# Reading a nanobody interface with a PadR regulator

How can a binder cover greasy side chains while satisfying the charged and polar groups beside them? That is the problem posed by this PadR family transcriptional regulator from Alphaproteobacteria, where methionine and aromatic rings lie among arginine, aspartate and glutamine. All structures and binding effects here are computed, not measured.

Target sequence: MTRTRVPSPQTKKILSALLDEGDRGDYGYELIRRLGIKSGTLYPILMRLADQGFMEAEWRDPSPPGRPPRQVYRLTARGVELARQNPPELGRNVRASTGPATA

Starting nanobody (VHH): QVQLQESGGGLVQPGGSLRLSCAASGRTFSDDIRSWFRQAPGKEREFVATALGSGGLTFYADSVQGRFTVSRDNAKNTVYLQMNSLKPEDTAVYYCAIEVATGIGEYEAYWGQGTQVTVSS

The two are predicted to dock like this:
């Protein structure tokens, strides 16, 4: 039985950011900075997306020698489809509905 | 039933090297994610490195890029973490994790018990 699962809000943000960059892709540090997502959250999401064929990575050489190599991440065709089906939720003006708020 | 056993931790001076191993036993799948995480006292567990089962892709946290190398030997059902140029801030318990896809976007995770790495200056 094929199971369907809605990506997490953070996954939707990452998918949307990568969709916007298209074939250029984006760096991990740019995703962290732009989206406000910690590296400990970002990288497991990227790993799962890559594992399931939604994303791919390419090593880009650093301009100055001696710096660590950096990976650029971009969506595959399957990842583009997933991103379009799962647009991010709006963060601005969103208020969490909680039971304690009635107090 | 998957069991993970980390080894190779210990005490090392700054600038030194250690090689961690994580042997898995039981049945594992060819398309799993093998990762290293670490947790220092009073801190949240953080991502260190990952080796995907297919494609040979590896991923690293910014703090360890260029110093750590993850590799896997599927015949031995083992993932390794070569740690070079160790710094005191690398001091932590290092955990091995295996993630196996159970659906689209859904994973089941298995964790080892951890191995202590101490970089003492």
């Amino acid at each position: 039985m094929t199971r369907t699962r809605v990506p997490s809000p953070q996954t939707k943000k990452i998918l949307s950011a990568l969709l916007d960059e298209g074939d250029r892709g984006d760096y991990g540090y740019e995703l962290i900075r732009r989206l406000g997502i910690k590296s400990g959250t970002l990288y497991p999401i990227l790993m799962r997306l890559a594992d399931q064929g939604f994303m791919e990575a390419e090593w880009r050489d650093p301009s100055p020698p001696g710096r660590p190599p950096r990976q650029v991440y971009r969506l595959t065709a399957r990842g583009v489809e997933l991103a379009r089906q799962n647009p991010p939720e709006l963060g601005r003006n969103v208020r969490a509905s909680t039971g304690p708020a009635t107090a | 039933q998957v069991q993970l056993q980390e080894s190779g931790g210990g005490l090392v001076q700054p600038g030194g090297s250690l090689r961690l191993s994580c042997a898995a036993s039981g049945r594992t799948f060819s398309d799993d994610i093998r990762s290293w995480f670490r947790q220092a006292p009073g801190k949240e567990r953080e991502f260190v490195a990952t080796a995907l089962g297919s494609g040979g892709l590896t991923f690293y946290a910014d703090s360890v890029q260029g110093r750590f190398t993850v590799s896997r030997d599927n015949a031995k059902n083992t993932v390794y973490l070569q740690m070079n140029s160790l710094k005191p801030e690398d001091t932590a318990v290092y955990y091995c994790a295996i993630e196996v896809a159970t659906g689209i976007g859904e994973y089941e995770a298995y964790w080892g018990q951890g191995t202590q790495v101490t970089v003492s200056s």

Numbering runs sequentially along each chain, without an antibody scheme. Target residues are labelled as such; all others are the nanobody's. Each candidate is compared with the template, the best design so far.

## The central helix and nearby strands

What follows from I33V, F59N and Y107S? I33 rests on target M47, R48 and D51, and F59 on target M47, M55, A57, Q71 and Y73. Y107 lies against target R48, D51 and Q52, hydrogen-bonding to D51 and the R48 backbone.

Result: This candidate is expected to be a much weaker binder, with no reliable pose. Shrinking all three side chains probably sacrifices too much packing.

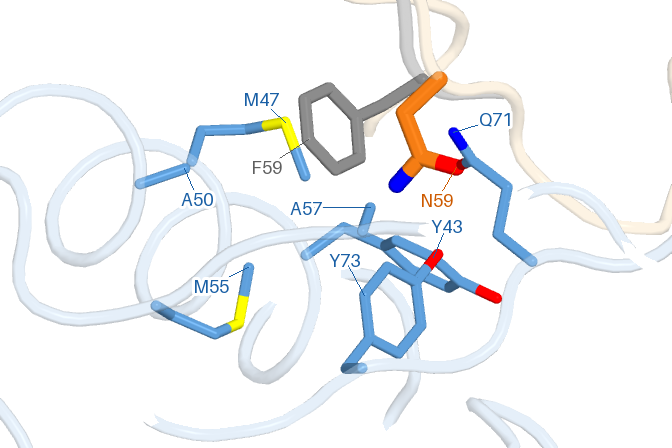
F59N on the template's pose near target M47, M55 and Y73, with the old side chain gray, the new one orange and target residues blue. In every panel, a dashed line is a polar contact in that particular model; some don't hold up in repeat predictions, and the text doesn't count them.

How do I33D and F59L fare? Both original residues touch target M47.

Result: The pair is predicted to be harmful, and its placement is uncertain. Aspartate may suit neither the greasy target M47 nor the acidic target D51, but its effect is not isolated.

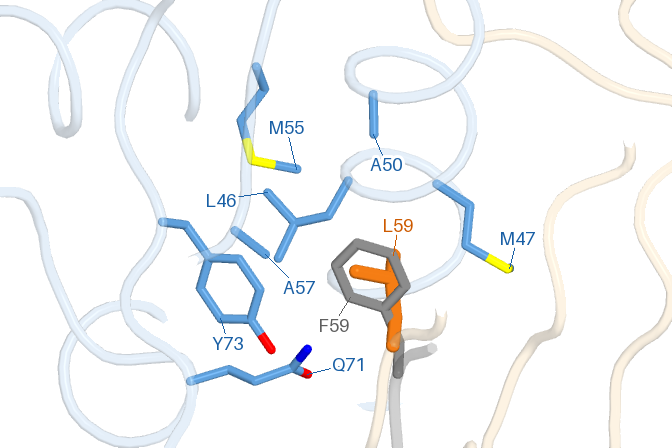
F59L near target L46, M47, M55 and Y73.

What about D31N and A101L? D31 only grazes target D51, and A101 target D51 and Q52.

Result: The substitutions are predicted to be harmless, but the template stays. N31 hydrogen-bonds to target D51, while L101 finds no lasting partner. Framework gains at target S39 and Q71 may be offset by CDR3 losses at target Q52 and F54.

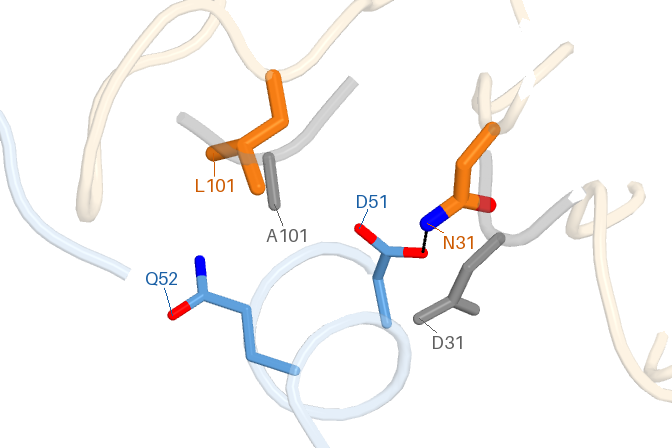
D31N and A101L beside target D51 and Q52.

## CDR2, CDR3 and the target's N-terminal loop

What happens with T50W, T58L and E106I? T50 touches target M47, T58 makes a backbone hydrogen bond to target Q71, and E106 forms a salt bridge with target R5.

Result: They are predicted to destabilize the complex greatly, and no dependable pose emerges. Crowding by tryptophan is one possible cause.

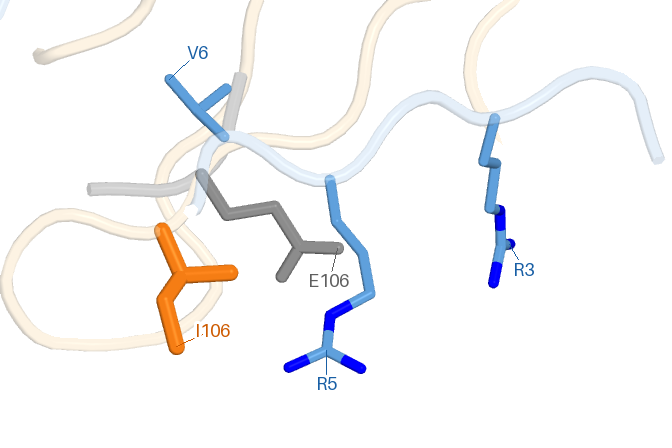
E106I near target R3, R5 and V6.

How does CDR3 respond to I104V and E106P? I104 leans on target F54, and E106 pairs with target R5.

Result: A much weaker binder is expected, without a settled pose. Valine may reach target F54 less well, and proline may distort the loop.

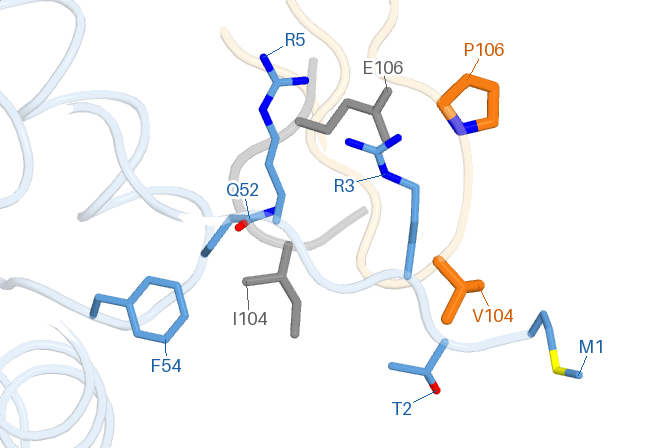
I104V and E106P on the template's pose near target R3, R5 and F54.

What do G103P and Y107R do? G103 makes a backbone hydrogen bond to target Q52, and Y107 covers target R48, D51 and Q52.

Result: The prediction is very harmful, with no trustworthy placement. Proline lacks a backbone NH and restricts the loop, while arginine may be repelled by target R48.

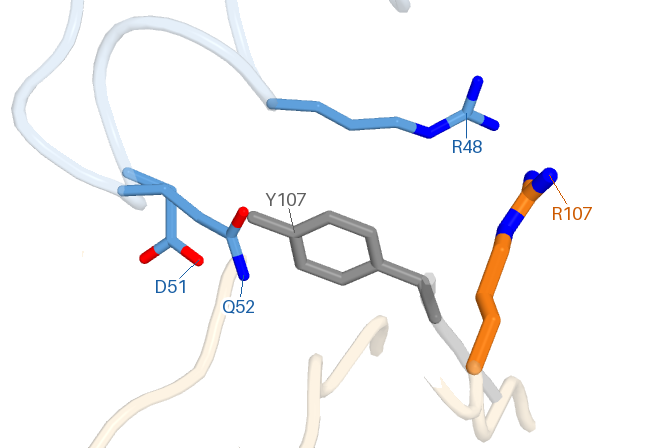
Y107R on the template's pose beside target R48, D51 and Q52.

Where do F59D, A101G and I104T lead? F59 sits among target M47, M55 and Y73, A101 skims target D51 and Q52, and I104 meets target F54.

Result: The complex is predicted to be strongly destabilized, its geometry unresolved. Polar groups on two hydrophobic patches are a plausible explanation.

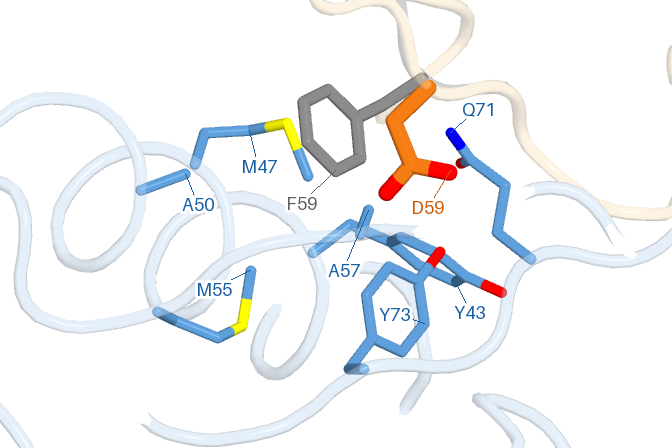
F59D on the template's pose among target M47, M55 and Y73.

What is the effect of L57I, G103Q and Y107L? L57 brushes target A57, G103 bonds to target Q52, and Y107 bonds to target R48 and D51.

Result: This is expected to be a far weaker binder, lacking a credible pose. Leucine cannot reproduce tyrosine's side-chain hydrogen bonding, which may contribute.

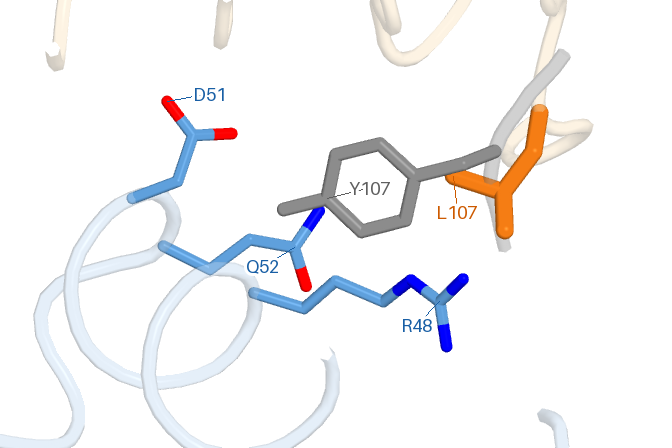
Y107L on the template's pose beside target R48, D51 and Q52.

What comes of T50W and A101S? T50 contacts target M47, while A101 sits at the fringe near target D51 and Q52.

Result: Together they are predicted to be very harmful, and no clear pose is found. Since position 101 has accepted leucine, suspicion falls mainly on the bulky tryptophan.

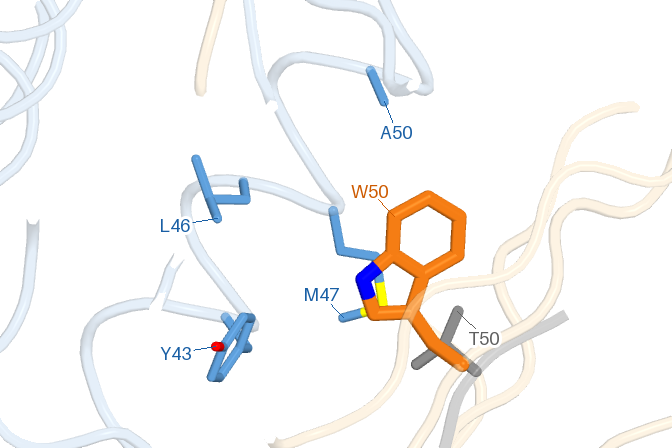
T50W near target Y43, L46, M47 and A50.

How about F59Y, G103R and Y107D? F59 occupies the patch around target M47, G103 bonds to target Q52, and Y107 bonds to target D51.

Result: Severe destabilization is predicted, with no firm pose. D107 could repel target D51, and R103 adds positive charge near an arginine-rich target loop.

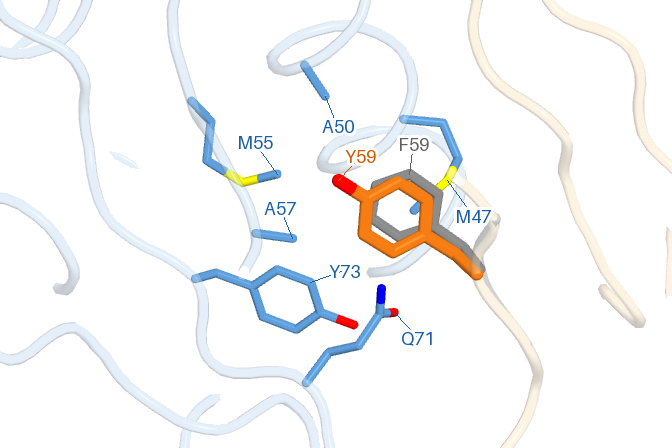
F59Y on the template's pose among target M47, M55, Q71 and Y73.

## Around target M47 and Q52

What do L52S and G103Y bring? L52 lies on target A50 and D51, and G103 has its backbone bond to target Q52.

Result: The candidate is expected to be a stronger binder and becomes the template. Y103 keeps the backbone bond. The pose shifts, so S52 and L57 meet target M47, and F59 reaches target Y43 and L46. F59 loses target A57, and Y60 loses target W59. The smaller serine may let CDR2 reseat, though neither substitution is tested alone.

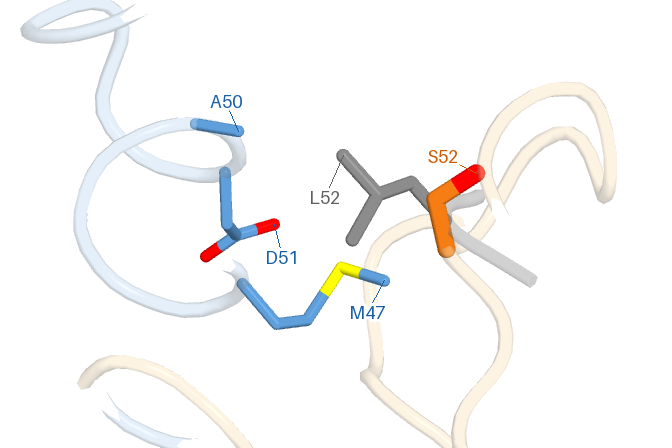
L52S beside target M47, A50 and D51.

How does this template take L57F, Y103S and E106R? L57 touches target M47, and Y103 bonds to target Q52. E106 now forms a salt bridge with target R3 and rests on target R5.

Result: The set is predicted to be very harmful, leaving the pose undefined. Repulsion between R106 and those arginines is a likely contributor.

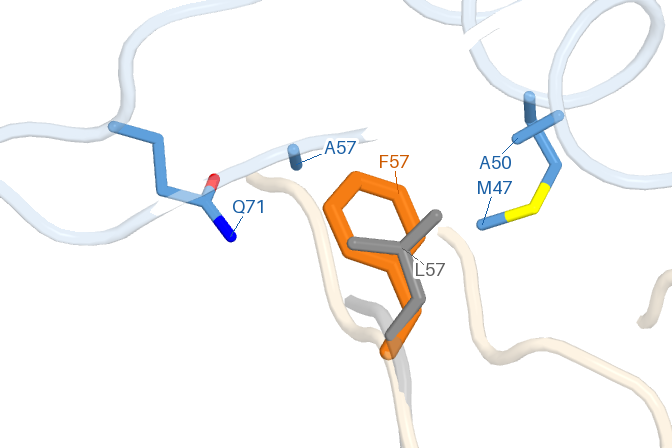
L57F on the template's pose near target M47, A50 and A57.

What if L57F comes with F59I and Y103I? L57 contacts target M47, F59 spans target Y43, L46, M47, Q71 and Y73, and Y103 bonds to target Q52.

Result: A weaker binder is expected. In a shifted pose, F57 meets target A50, and I59 keeps target Y43, L46 and M47 but loses Q71 and Y73. I103 has no stable contact. These losses may outweigh new framework contacts with target Y43 and W59.

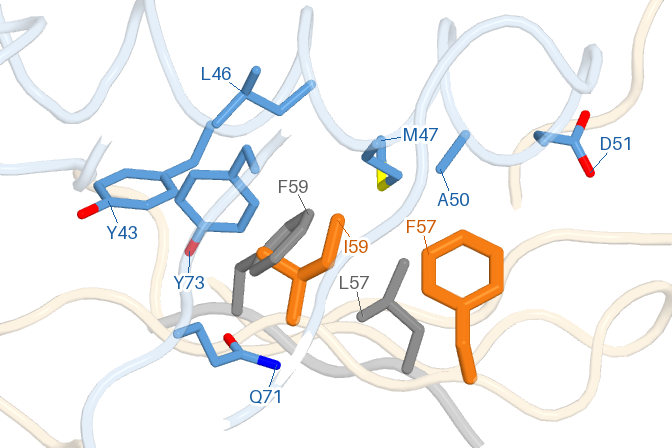
F59I and L57F near target L46, M47, A50 and Y73.

What changes with L57N, F59L and G105L? L57 and F59 share target M47, and G105 makes a backbone hydrogen bond to target Q52.

Result: These substitutions are predicted to stabilize the complex, and all are carried forward. The pose shifts again: N57 touches target A50, L59 holds target L46, M47 and Y73, and Y60 engages target W59 and Q71. L105 nestles against target R48, L49, Q52 and F54. Filling space that glycine left empty plausibly helps, although the credit cannot be divided.

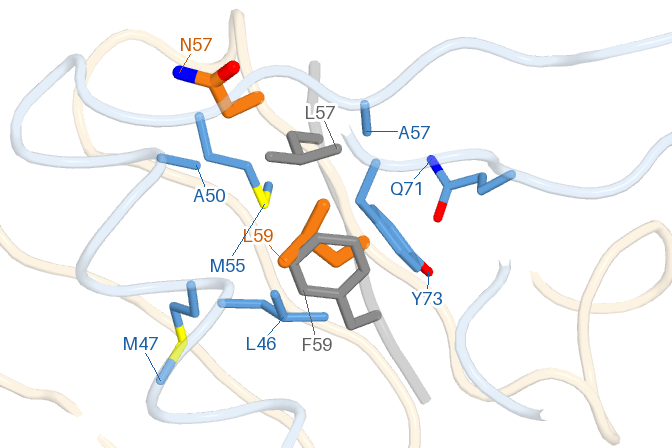
F59L and L57N near target L46, M47, A50 and Y73.

## From the helix to the N-terminal loop

What results from I33F, Y103L and Y107N? I33 touches target M47, R48 and D51, and Y103 now leans on target R5. Y107 covers target R48 and hydrogen-bonds to target D51 and Q52.

Result: The predicted destabilization is large. F33 loses target D51, L103 moves to target R3, and N107 bonds only to target R48. The salt bridge from E99 to target R48 disappears, as does L105's contact with it, suggesting a disrupted network around this arginine.

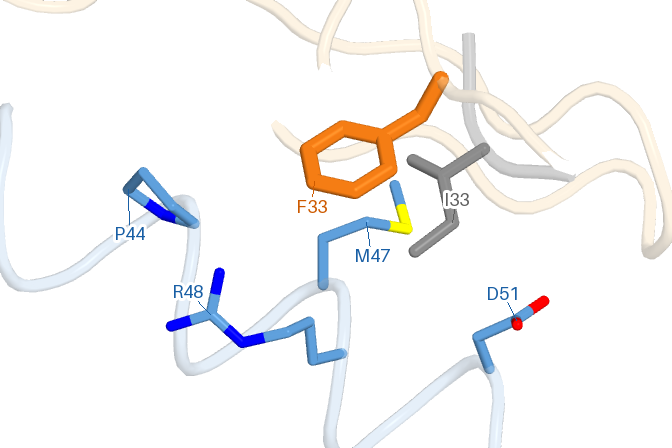
I33F near target M47, R48 and D51.

How do I104F and E106Q compare? I104 rests on target F54, while E106 now only brushes target R3 and T4.

Result: The pair is predicted to be helpful and joins the template. F104 spreads across target R5, V6, P7, F54 and L82, whereas Q106 has no persistent partner. Y103 trades contact with target R5 for a hydrogen bond to the target T4 backbone. The larger ring probably fills a hydrophobic patch better.

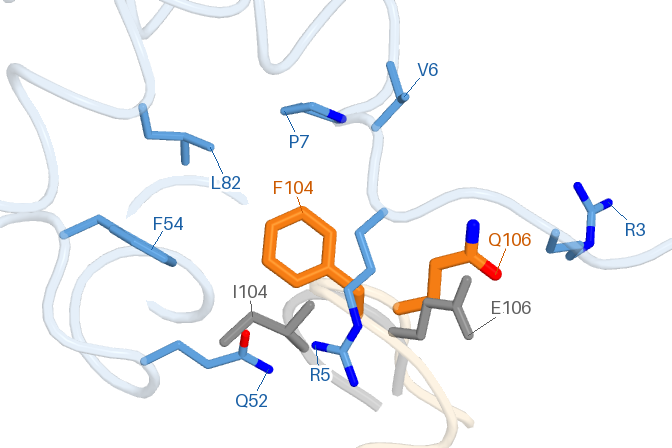
I104F and E106Q near target R5, V6, P7, F54 and L82.

What is the outcome of T50W, L59W and L105T? T50 touches target M47, L59 contacts target L46, M47, M55 and Y73, and L105 contacts target P7, R48, L49, Q52 and F54.

Result: The candidate is expected to be a much weaker binder, with no convincing pose. Two tryptophans may crowd target M47, while threonine offers less hydrophobic surface than leucine.

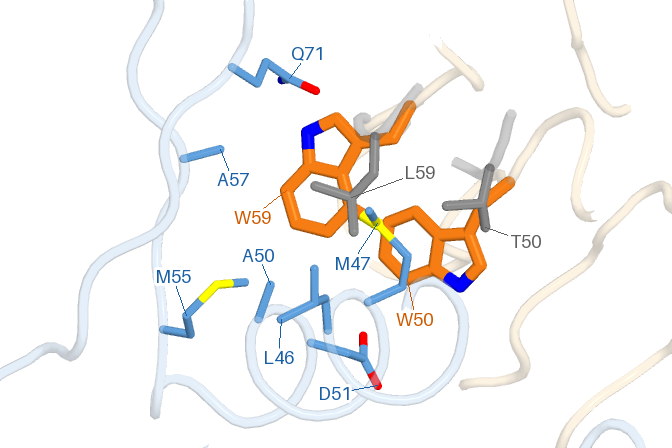
L59W and T50W near target L46, M47 and M55.

## What this target wants

The best design carries L52S, L57N, F59L, G103Y, I104F, G105L and E106Q. It is expected to be a much stronger binder than the starting nanobody, and its interface is modelled with confidence.

Best design: QVQLQESGGGLVQPGGSLRLSCAASGRTFSDDIRSWFRQAPGKEREFVATASGSGGNTLYADSVQGRFTVSRDNAKNTVYLQMNSLKPEDTAVYYCAIEVATYFLQYEAYWGQGTQVTVSS

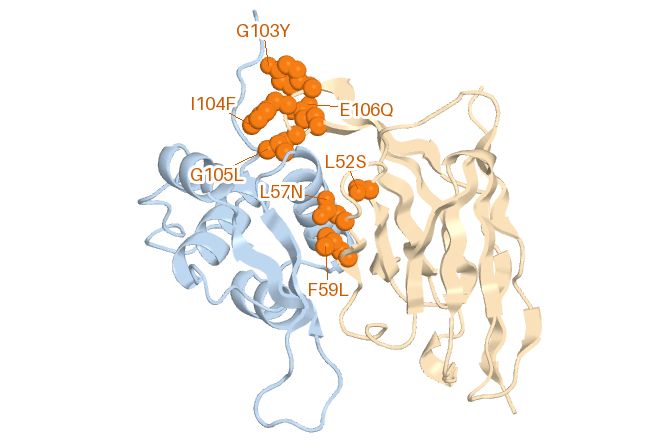
The whole final complex, with the target pale blue, the nanobody pale orange and side chains that differ from the start as orange spheres.

The predictions favor compact residues around target M47: I33, T50, S52 and N57, with a hydrophobic leucine at 59 reaching target Y73. In CDR3, they favor an aromatic ring at 104 and leucine at 105 against target F54 and P7, with Y103 along the N-terminal loop. Target R48, D51 and Q52 appear best served by the acid of E99 and the ring and hydroxyl of Y107. Framework residues, including E44, F47 and Y60, extend the interface, while position 106 appears not to need a charge.

The predictions argue against tryptophan at 50, replacing I33 or Y107, shrinking 104, putting asparagine or aspartate at 59, and placing arginine near the target's own arginines. Because substitutions always come in groups, each preference remains an inference.